Student: A lysine stands out from one of the target's helices, with small and nonpolar residues nearby. The target is a nuclear transport factor 2 family protein from Actinomycetota: MTTSTSTTGTSTTGTSTTGTSTAGDLGRTATVAAIYEAFGRGDVPTILSMLAEDVLWDADWADNWGQREHVDLLAPRRGHAGVSKFFTVVGGFTVHEFRVLDLLESGSQVVAEVVVDLQAPGGGRYRDEELHRWRFGPDGRVVSMRHYVDTAKHLAAGRGEDTTRR
The starting design is a 76-residue minibinder: SEEHMREALETLRQFKDLAEEYFRQVEESGGRDKEAIRKFKDALEVYEFMKRLIEEGTLAPQGLRYLQQFVGFLQQ

Folding the sequences together gives this model.
């Protein structure tokens, strides 16, 4: 059951996974939308309920420059404990804007195109266009999530720069 | 606001209490309880982070909700 009822009720045939049971049977796109809705109201328990217990949260990168440079928002985290700590880091930021531009589903993953505008606790600020890749397991829960971001903005904002100024 | 600050200080106190409780559990196990070690480190780390946010005046209401939910997570 999602508030974003766009096309779910009209799925007719084909490769649709229109199962009607509980939370694990939401469509993948609808699940990601529900995660962002829960994020918008600060509801971490609901977010966790859609994630596998052993979810990888930026924890499956082969090589990530932001992680080398210790960008806290990009730190590799695992499981519900790791994701819960991720949201405490988010809690140190002021979120001026978060907006989903598009949700693109293929196979077992959904890619979200998003805009974020964040004020960092150290005074820096950035507005970024990001991709979030949500990969799903066979039970319909998220098994991996990655933030694809402009690392240069994160590093500059981490040094206290306001990267939104021209 | 006064209510926001009161709630923030109570949440900070909860993290301190959790860190102390898990430290006792680490001591009681002679350092062999890995779950207690993890929870102690998490509680202490978030306590110090939150304390800094409060001192700098940068803790927003949504951030406080995330921290309160993490208290609940650690209490499980």
């Amino acid at each position: 059951m999602t508030t974003s009822t766009s096309t779910t009720g009209t799925s007719t045939t084909g490769t649709s996974t229109t199962g009607t049971s509980t939370a694990g049977d939401l469509g993948r796109t609808a699940t990601v939308a529900a995660i962002y809705e829960a994020f918008g109201r600060g509801d971490v328990p609901t977010i966790l309920s859609m994630l596998a217990e052993d979810v990888l949260w930026d924890a499956d990168w082969a090589d990530n420059w932001g992680q080398r440079e210790h960008v806290d928002l990009l730190a590799p985290r695992r499981g519900h404990a790791g994701v819960s700590k991720f949201f405490t880091v988010v809690g140190g930021f002021t979120v001026h804007e978060f907006r989903v531009l598009d949700l693109l589903e293929s196979g077992s993953q959904v890619v979200a195109e998003v805009v974020v505008d964040l004020q960092a606790p150290g005074g820096g600020r950035y507005r970024d266009e990001e991709l979030h890749r949500w990969r799903f397991g066979p039970d319909g829960r998220v098994v991996s999530m990655r933030h694809y971001v402009d690392t240069a903005k994160h590093l500059a904002a981490g040094r206290g720069e306001d990267t939104t100024r021209r | 606001s006064e209510e926001h600050m009161r709630e923030a200080l109570e949440t900070l106190r909860q993290f301190k209490d959790l860190a102390e409780e898990y430290f006792r559990q680490v001591e009681e196990s002679g350092g062999r309880d890995k779950e207690a070690i993890r929870k102690f480190k998490d509680a202490l780390e978030v306590y110090e982070f939150m304390k800094r946010l409060i001192e700098e005046g940068t803790l927003a209401p949504q951030g406080l909700r995330y921290l309160q939910q993490f208290v609940g997570f650690l209490q499980q």
How do they meet?

Tutor: That lysine, target K85, forms salt bridges with D42 and E45 on the binder's second helix, while F49 and L53 lie around target G92. From the third helix, Y66, Q69, F70 and F73 cover a patch including target V44, L48, H80 and T88. All structures and effects on binding here come from prediction, not laboratory measurement. Each mutant is compared with the baseline, the best design so far.

Student: What comes of R38→E, E45→Y, L53→Q and E56→I on the second helix?

Tutor: They are predicted to impair binding greatly, and the binder has no reliable placement. Tyrosine lacks the charge that paired E45 with target K85, and glutamine puts a polar group where leucine met G92. Either could matter, but the swaps can't be separated.

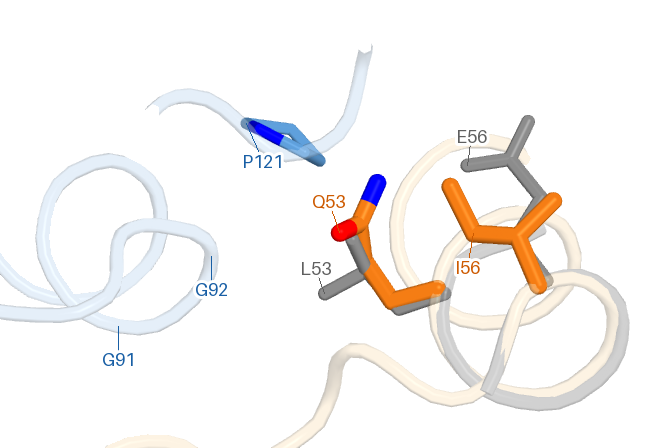
L53→Q and E56→I near target G91, G92 and P121, with old side chains gray, new ones orange and target residues blue. Only one of the repeated predictions is pictured each time, with dashes for its possible hydrogen bonds; the text follows the consensus of the predictions, so the two can differ.

Student: And L53→K, Q62→N, Y66→L and F70→T?

Tutor: A large predicted loss, with the docking again uncertain. Binder Y66 lay against target F39, G42, V44 and F87, and F70 against S84, K85 and T88. Removing both rings plausibly strips away much of the contact surface, though the other swaps may contribute.

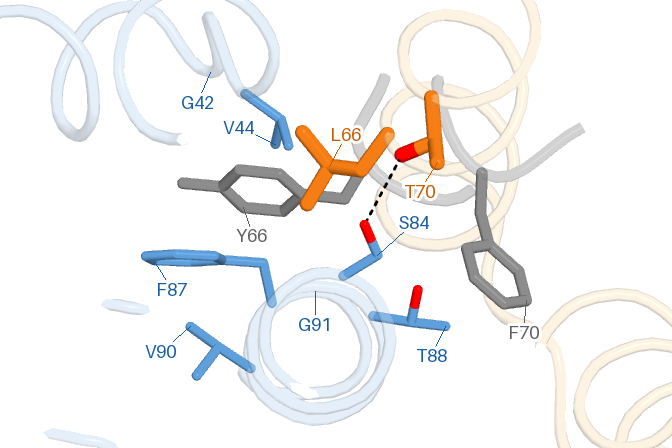
Y66→L and F70→T with target G42, V44, S84, F87, T88, V90 and G91.

Student: What about E45→W with L53→A?

Tutor: The pair is expected to hurt badly, and no dependable complex emerges. Tryptophan cannot form a salt bridge with target K85, and alanine has less reach toward G92 than leucine.

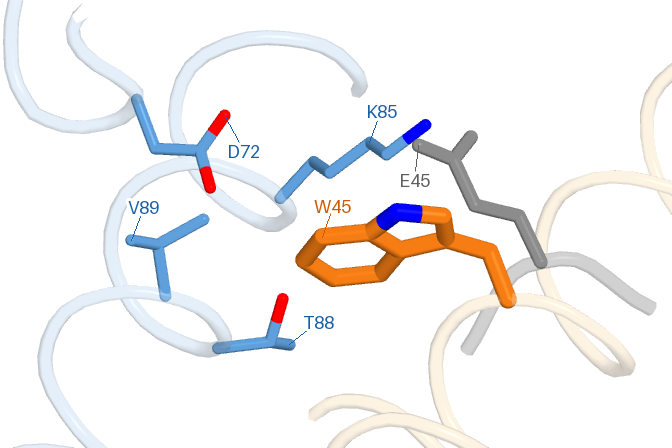
E45→W beside target D72, K85, T88 and V89.

Student: How does F73→L do alone?

Tutor: It is computed to be unfavorable. Phenylalanine touched target L48, H80, A81 and S84, whereas leucine keeps only L48. Binder F49 and L53 also leave target G92. I infer that this spot wants a broad ring as well as hydrophobicity.

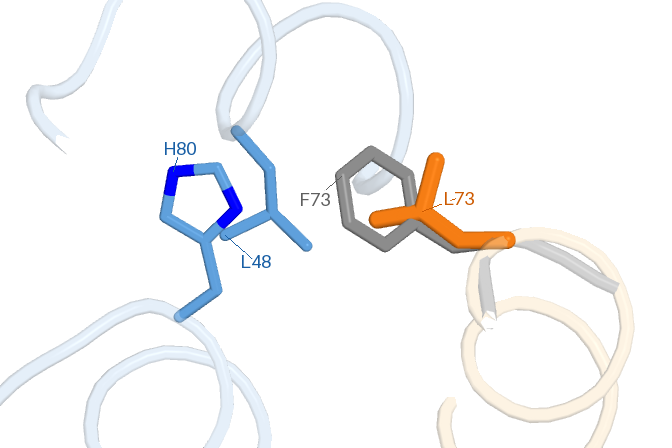
F73→L near target L48 and H80, with the old binder laid onto the new pose.

Student: And F70→I, a turn earlier?

Tutor: Predicted binding is about unchanged, so the baseline stands. Isoleucine keeps target S84 but gives up K85 and T88, and the E45 salt bridge goes. Binder F49 picks up T88 and Y66 reaches V90, which may compensate.

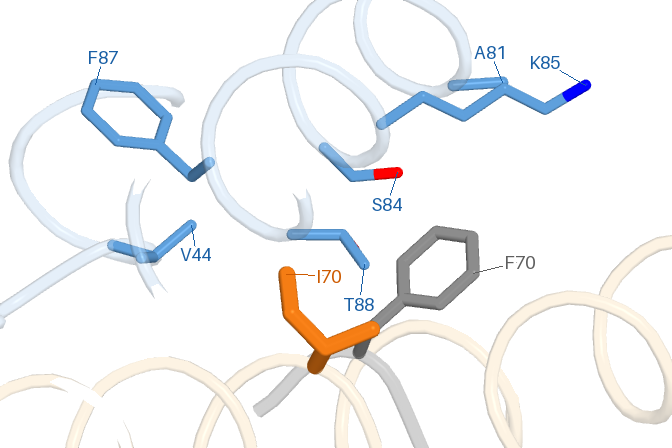
F70→I among target V44, A81, S84, K85, F87 and T88.

Student: What does L53→F do?

Tutor: It is predicted to impair binding. The ring adds target G91 and P121 to leucine's contact with G92, but binder F49 loses G92 and F73 loses S84. Extra bulk at this edge may disturb how the rest sits.

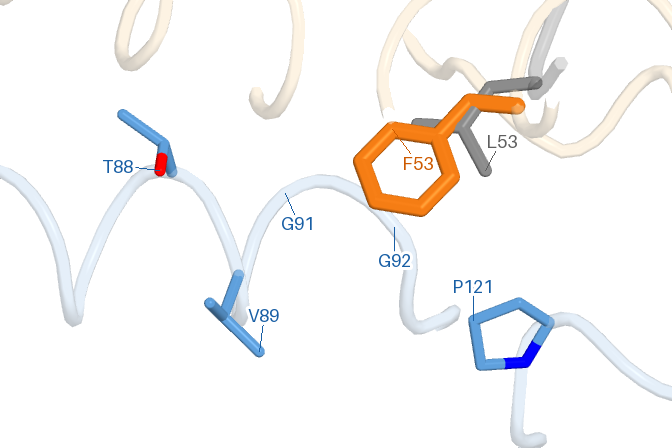
L53→F with target T88, V89, G91, G92 and P121.

Student: How about V46→D?

Tutor: That is expected to hurt. Valine only grazed target T88, and aspartate merely brushes A81 and K85. It makes no salt bridge, and binder D42 loses its own to K85. Perhaps another acid crowds the existing ones, or is costly to bury.

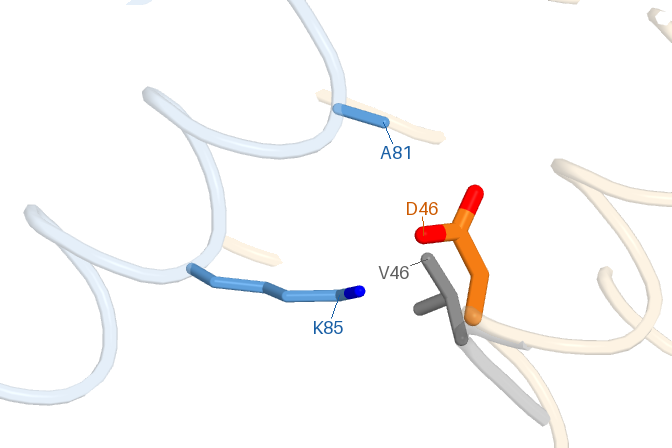
V46→D near target A81 and K85, with the old binder laid onto the new pose.

Student: What happens with Y66→I and F70→R?

Tutor: They are computed to be strongly unfavorable, with no trustworthy binding position. Isoleucine cannot supply tyrosine's hydrogen bond to the backbone of target F39, and arginine brings positive charge toward K85. Both are plausible causes.

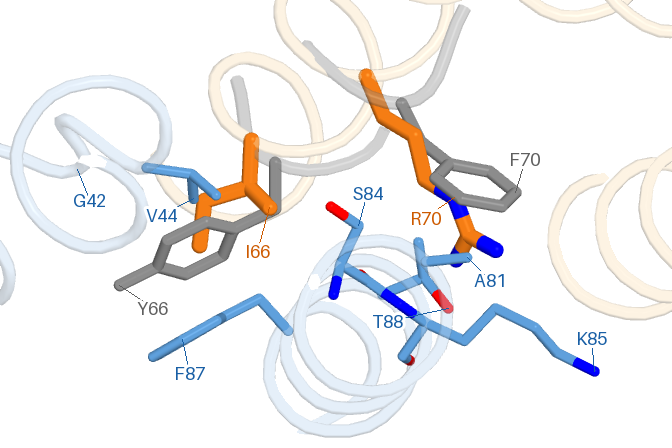
Y66→I and F70→R, laid onto the earlier pose, with target G42, V44, A81, S84, K85, F87 and T88.

Student: And D42→N, E56→D, Y66→K and Q69→V?

Tutor: A large predicted loss, leaving the placement unresolved. Asparagine drops a charge facing target K85, lysine replaces the Y66 ring, and valine cannot copy Q69's hydrogen bonds to the backbone of target G42 and V44. No single swap can be blamed.

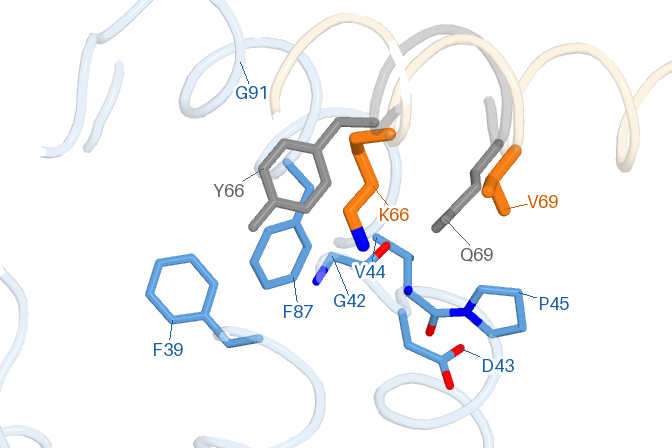
Y66→K and Q69→V, laid onto the earlier pose, with target F39, G42, D43, V44, P45, F87 and G91.

Student: What about R13→A and F15→L on the first helix?

Tutor: They are predicted to improve binding, and this mutant becomes the baseline. Neither position touches the target consistently, before or after, so contacts don't explain it. An effect on the binder's own fold is possible.

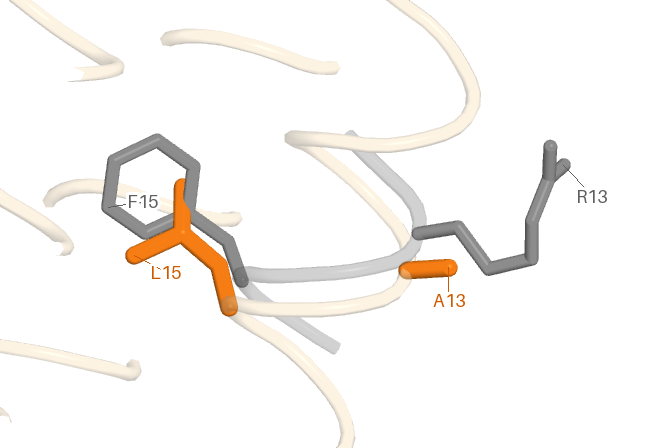
R13→A and F15→L, with no target residue close enough to draw.

Student: On that baseline, what does F73→W do?

Tutor: It is expected to help, and it is carried forward. Tryptophan keeps target H80 and A81 while releasing L48 and S84. Binder E45 gains a salt bridge to target R77 and M50 meets T88, although Y66 no longer rests against F39. The larger ring may seat the second helix better.

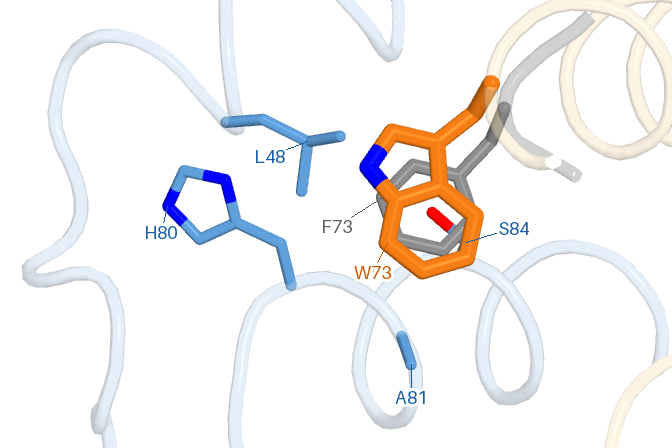
F73→W beside target L48, H80, A81 and S84.

Student: And L67→T together with W73→F?

Tutor: The combination is computed to be unfavorable. Phenylalanine touches target H80 and A81 as tryptophan did, and threonine skims T88, where leucine had no lasting contact. Binder M50 loses T88, and a backbone hydrogen bond between binder A60 and target G91 disappears. Undoing the tryptophan swap may account for some of this.

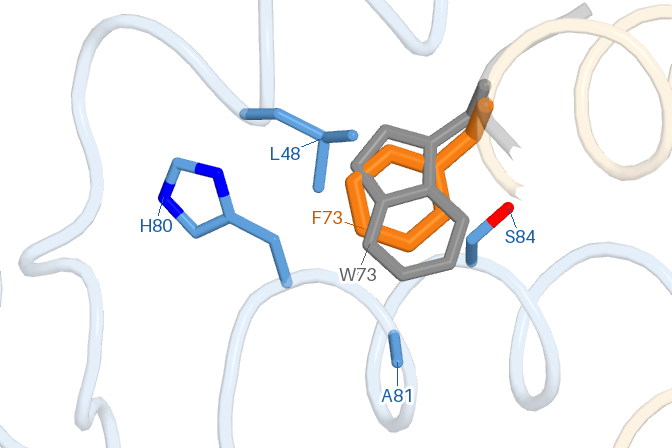
W73→F with target L48, H80, A81 and S84.

Student: How do M50→L and W73→M fare?

Tutor: They are predicted to impair binding severely. Leucine gives up M50's contact with target T88, and the new methionine lies against P45 and L48 instead of H80 and A81. The E45 bridge to target R77 also goes. This fits a preference for a ring at 73, without isolating it.

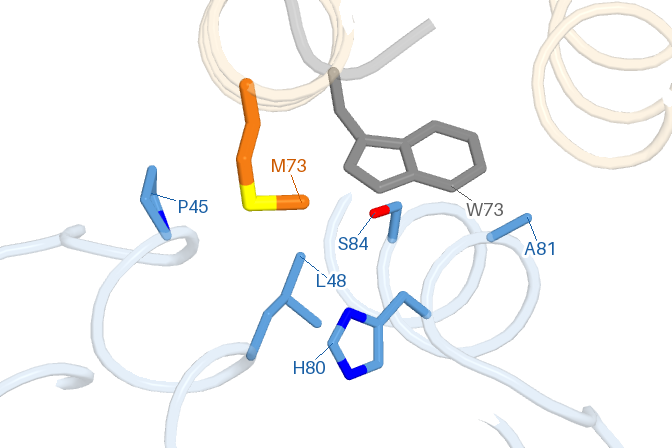
W73→M among target P45, L48, H80, A81 and S84.

Student: What of E45→D with L59→K in the loop?

Tutor: The predicted effect is roughly neutral, and neither is kept. The shorter acid holds target K85 but loses R77, and lysine drops leucine's faint contact with G91. The binder shifts, with R38 pairing with target E53 as D42 loses its bridge to K85. These trades may cancel.

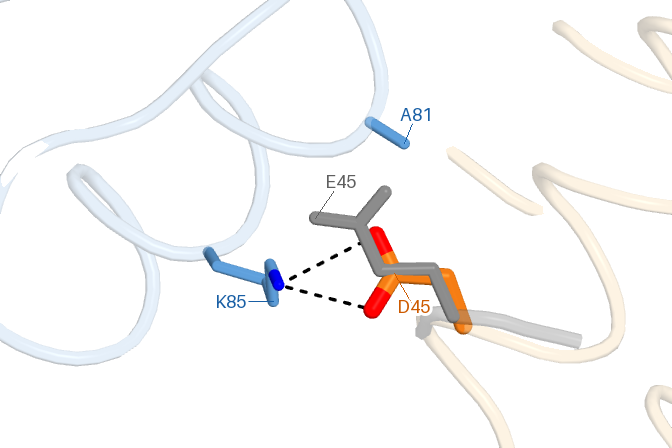
E45→D near target A81 and K85, with the old binder laid onto the new pose.

Student: And E45→W with Q62→L?

Tutor: They are expected to hurt a great deal. Tryptophan lies against target K85 and V89 but forfeits the salt bridges to R77 and K85. Leucine only skirts target F39 through G42, where glutamine had no regular partner. Every mutant with a ring at 45 has fared badly, suggesting that the charge matters, though each carried other swaps.

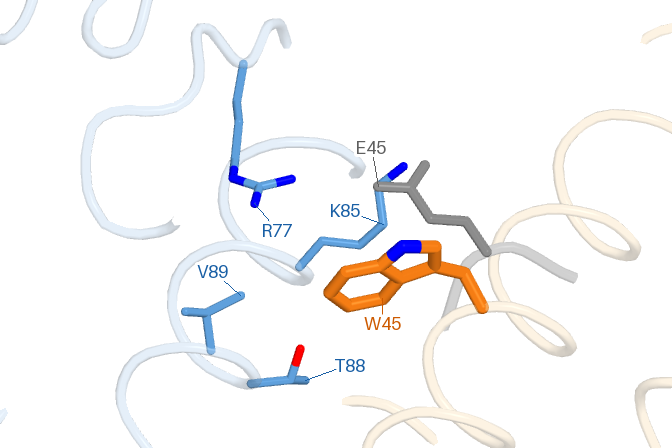
E45→W with target R77, K85, T88 and V89.

Student: What about E35→R, M50→L, R52→E and W73→F?

Tutor: A large predicted gain, making this the baseline. Positions 35 and 52 stay clear of the target, and L50 lets go of T88. The binder shifts so that F73 meets target P45, L48 and H80, where tryptophan met H80 and A81. Binder R38 forms a salt bridge with target E53, while D42 trades its bridge to K85 for contact with A81, and E45 loses R77. Both M50→L and W73→F appeared in losing mutants, so context seems to matter, and no one swap earns the credit.

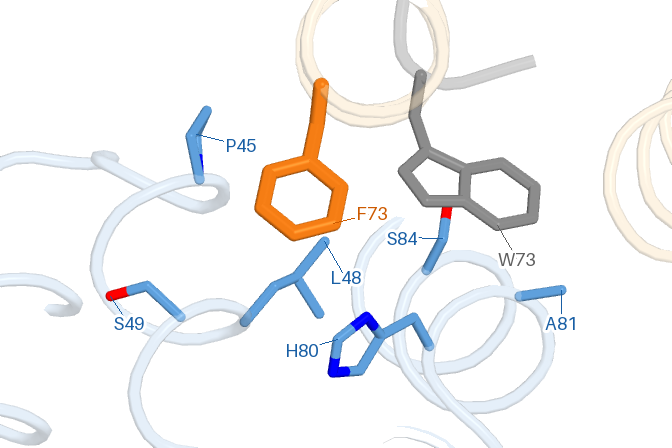
W73→F among target P45, L48, S49, H80, A81 and S84.

Student: Which design is best overall?

Tutor: That one, with a confidently modelled interface and predicted binding far better than at the start: SEEHMREALETLAQLKDLAEEYFRQVEESGGRDKRAIRKFKDALEVYEFLKELIEEGTLAPQGLRYLQQFVGFLQQ
It carries R13→A, F15→L, E35→R, M50→L and R52→E, with position 73 back at phenylalanine. None of these five steadily touches the target, so their influence is presumably indirect.

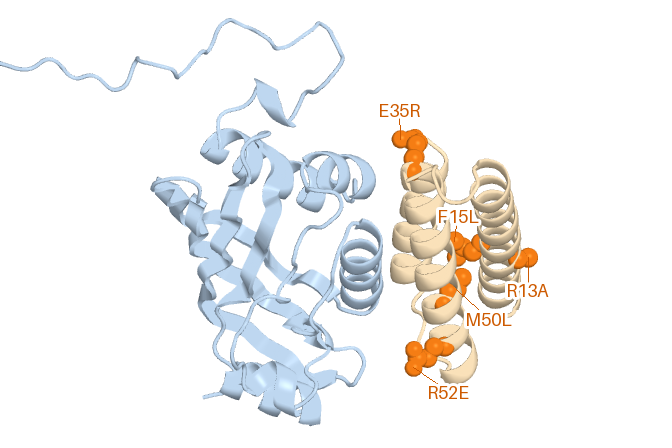
The final complex, with the target pale blue, the binder pale orange and side chains that differ from the start as orange spheres.

Student: So what does this target want from a binder?

Tutor: The predictions favor an aromatic face with charged partners beside it. Binder Y66 covers target G42, V44, F87 and G91, and Q69 hydrogen-bonds to the backbone of G42 and V44. Position 73 favors a ring near target H80, phenylalanine or tryptophan depending on context. F70 spans target L48, H80, A81 and S84, though isoleucine was tolerated in the starting design. On the second helix, F49 lies against target K85 and T88, an acid at 45 pairs with K85, and R38 pairs with E53.

The predictions argue against leucine at 73, phenylalanine at 53 and aspartate at 46, each unfavorable alone. Replacing Y66 or putting a ring at 45 also looks risky, although that evidence comes only from combined swaps.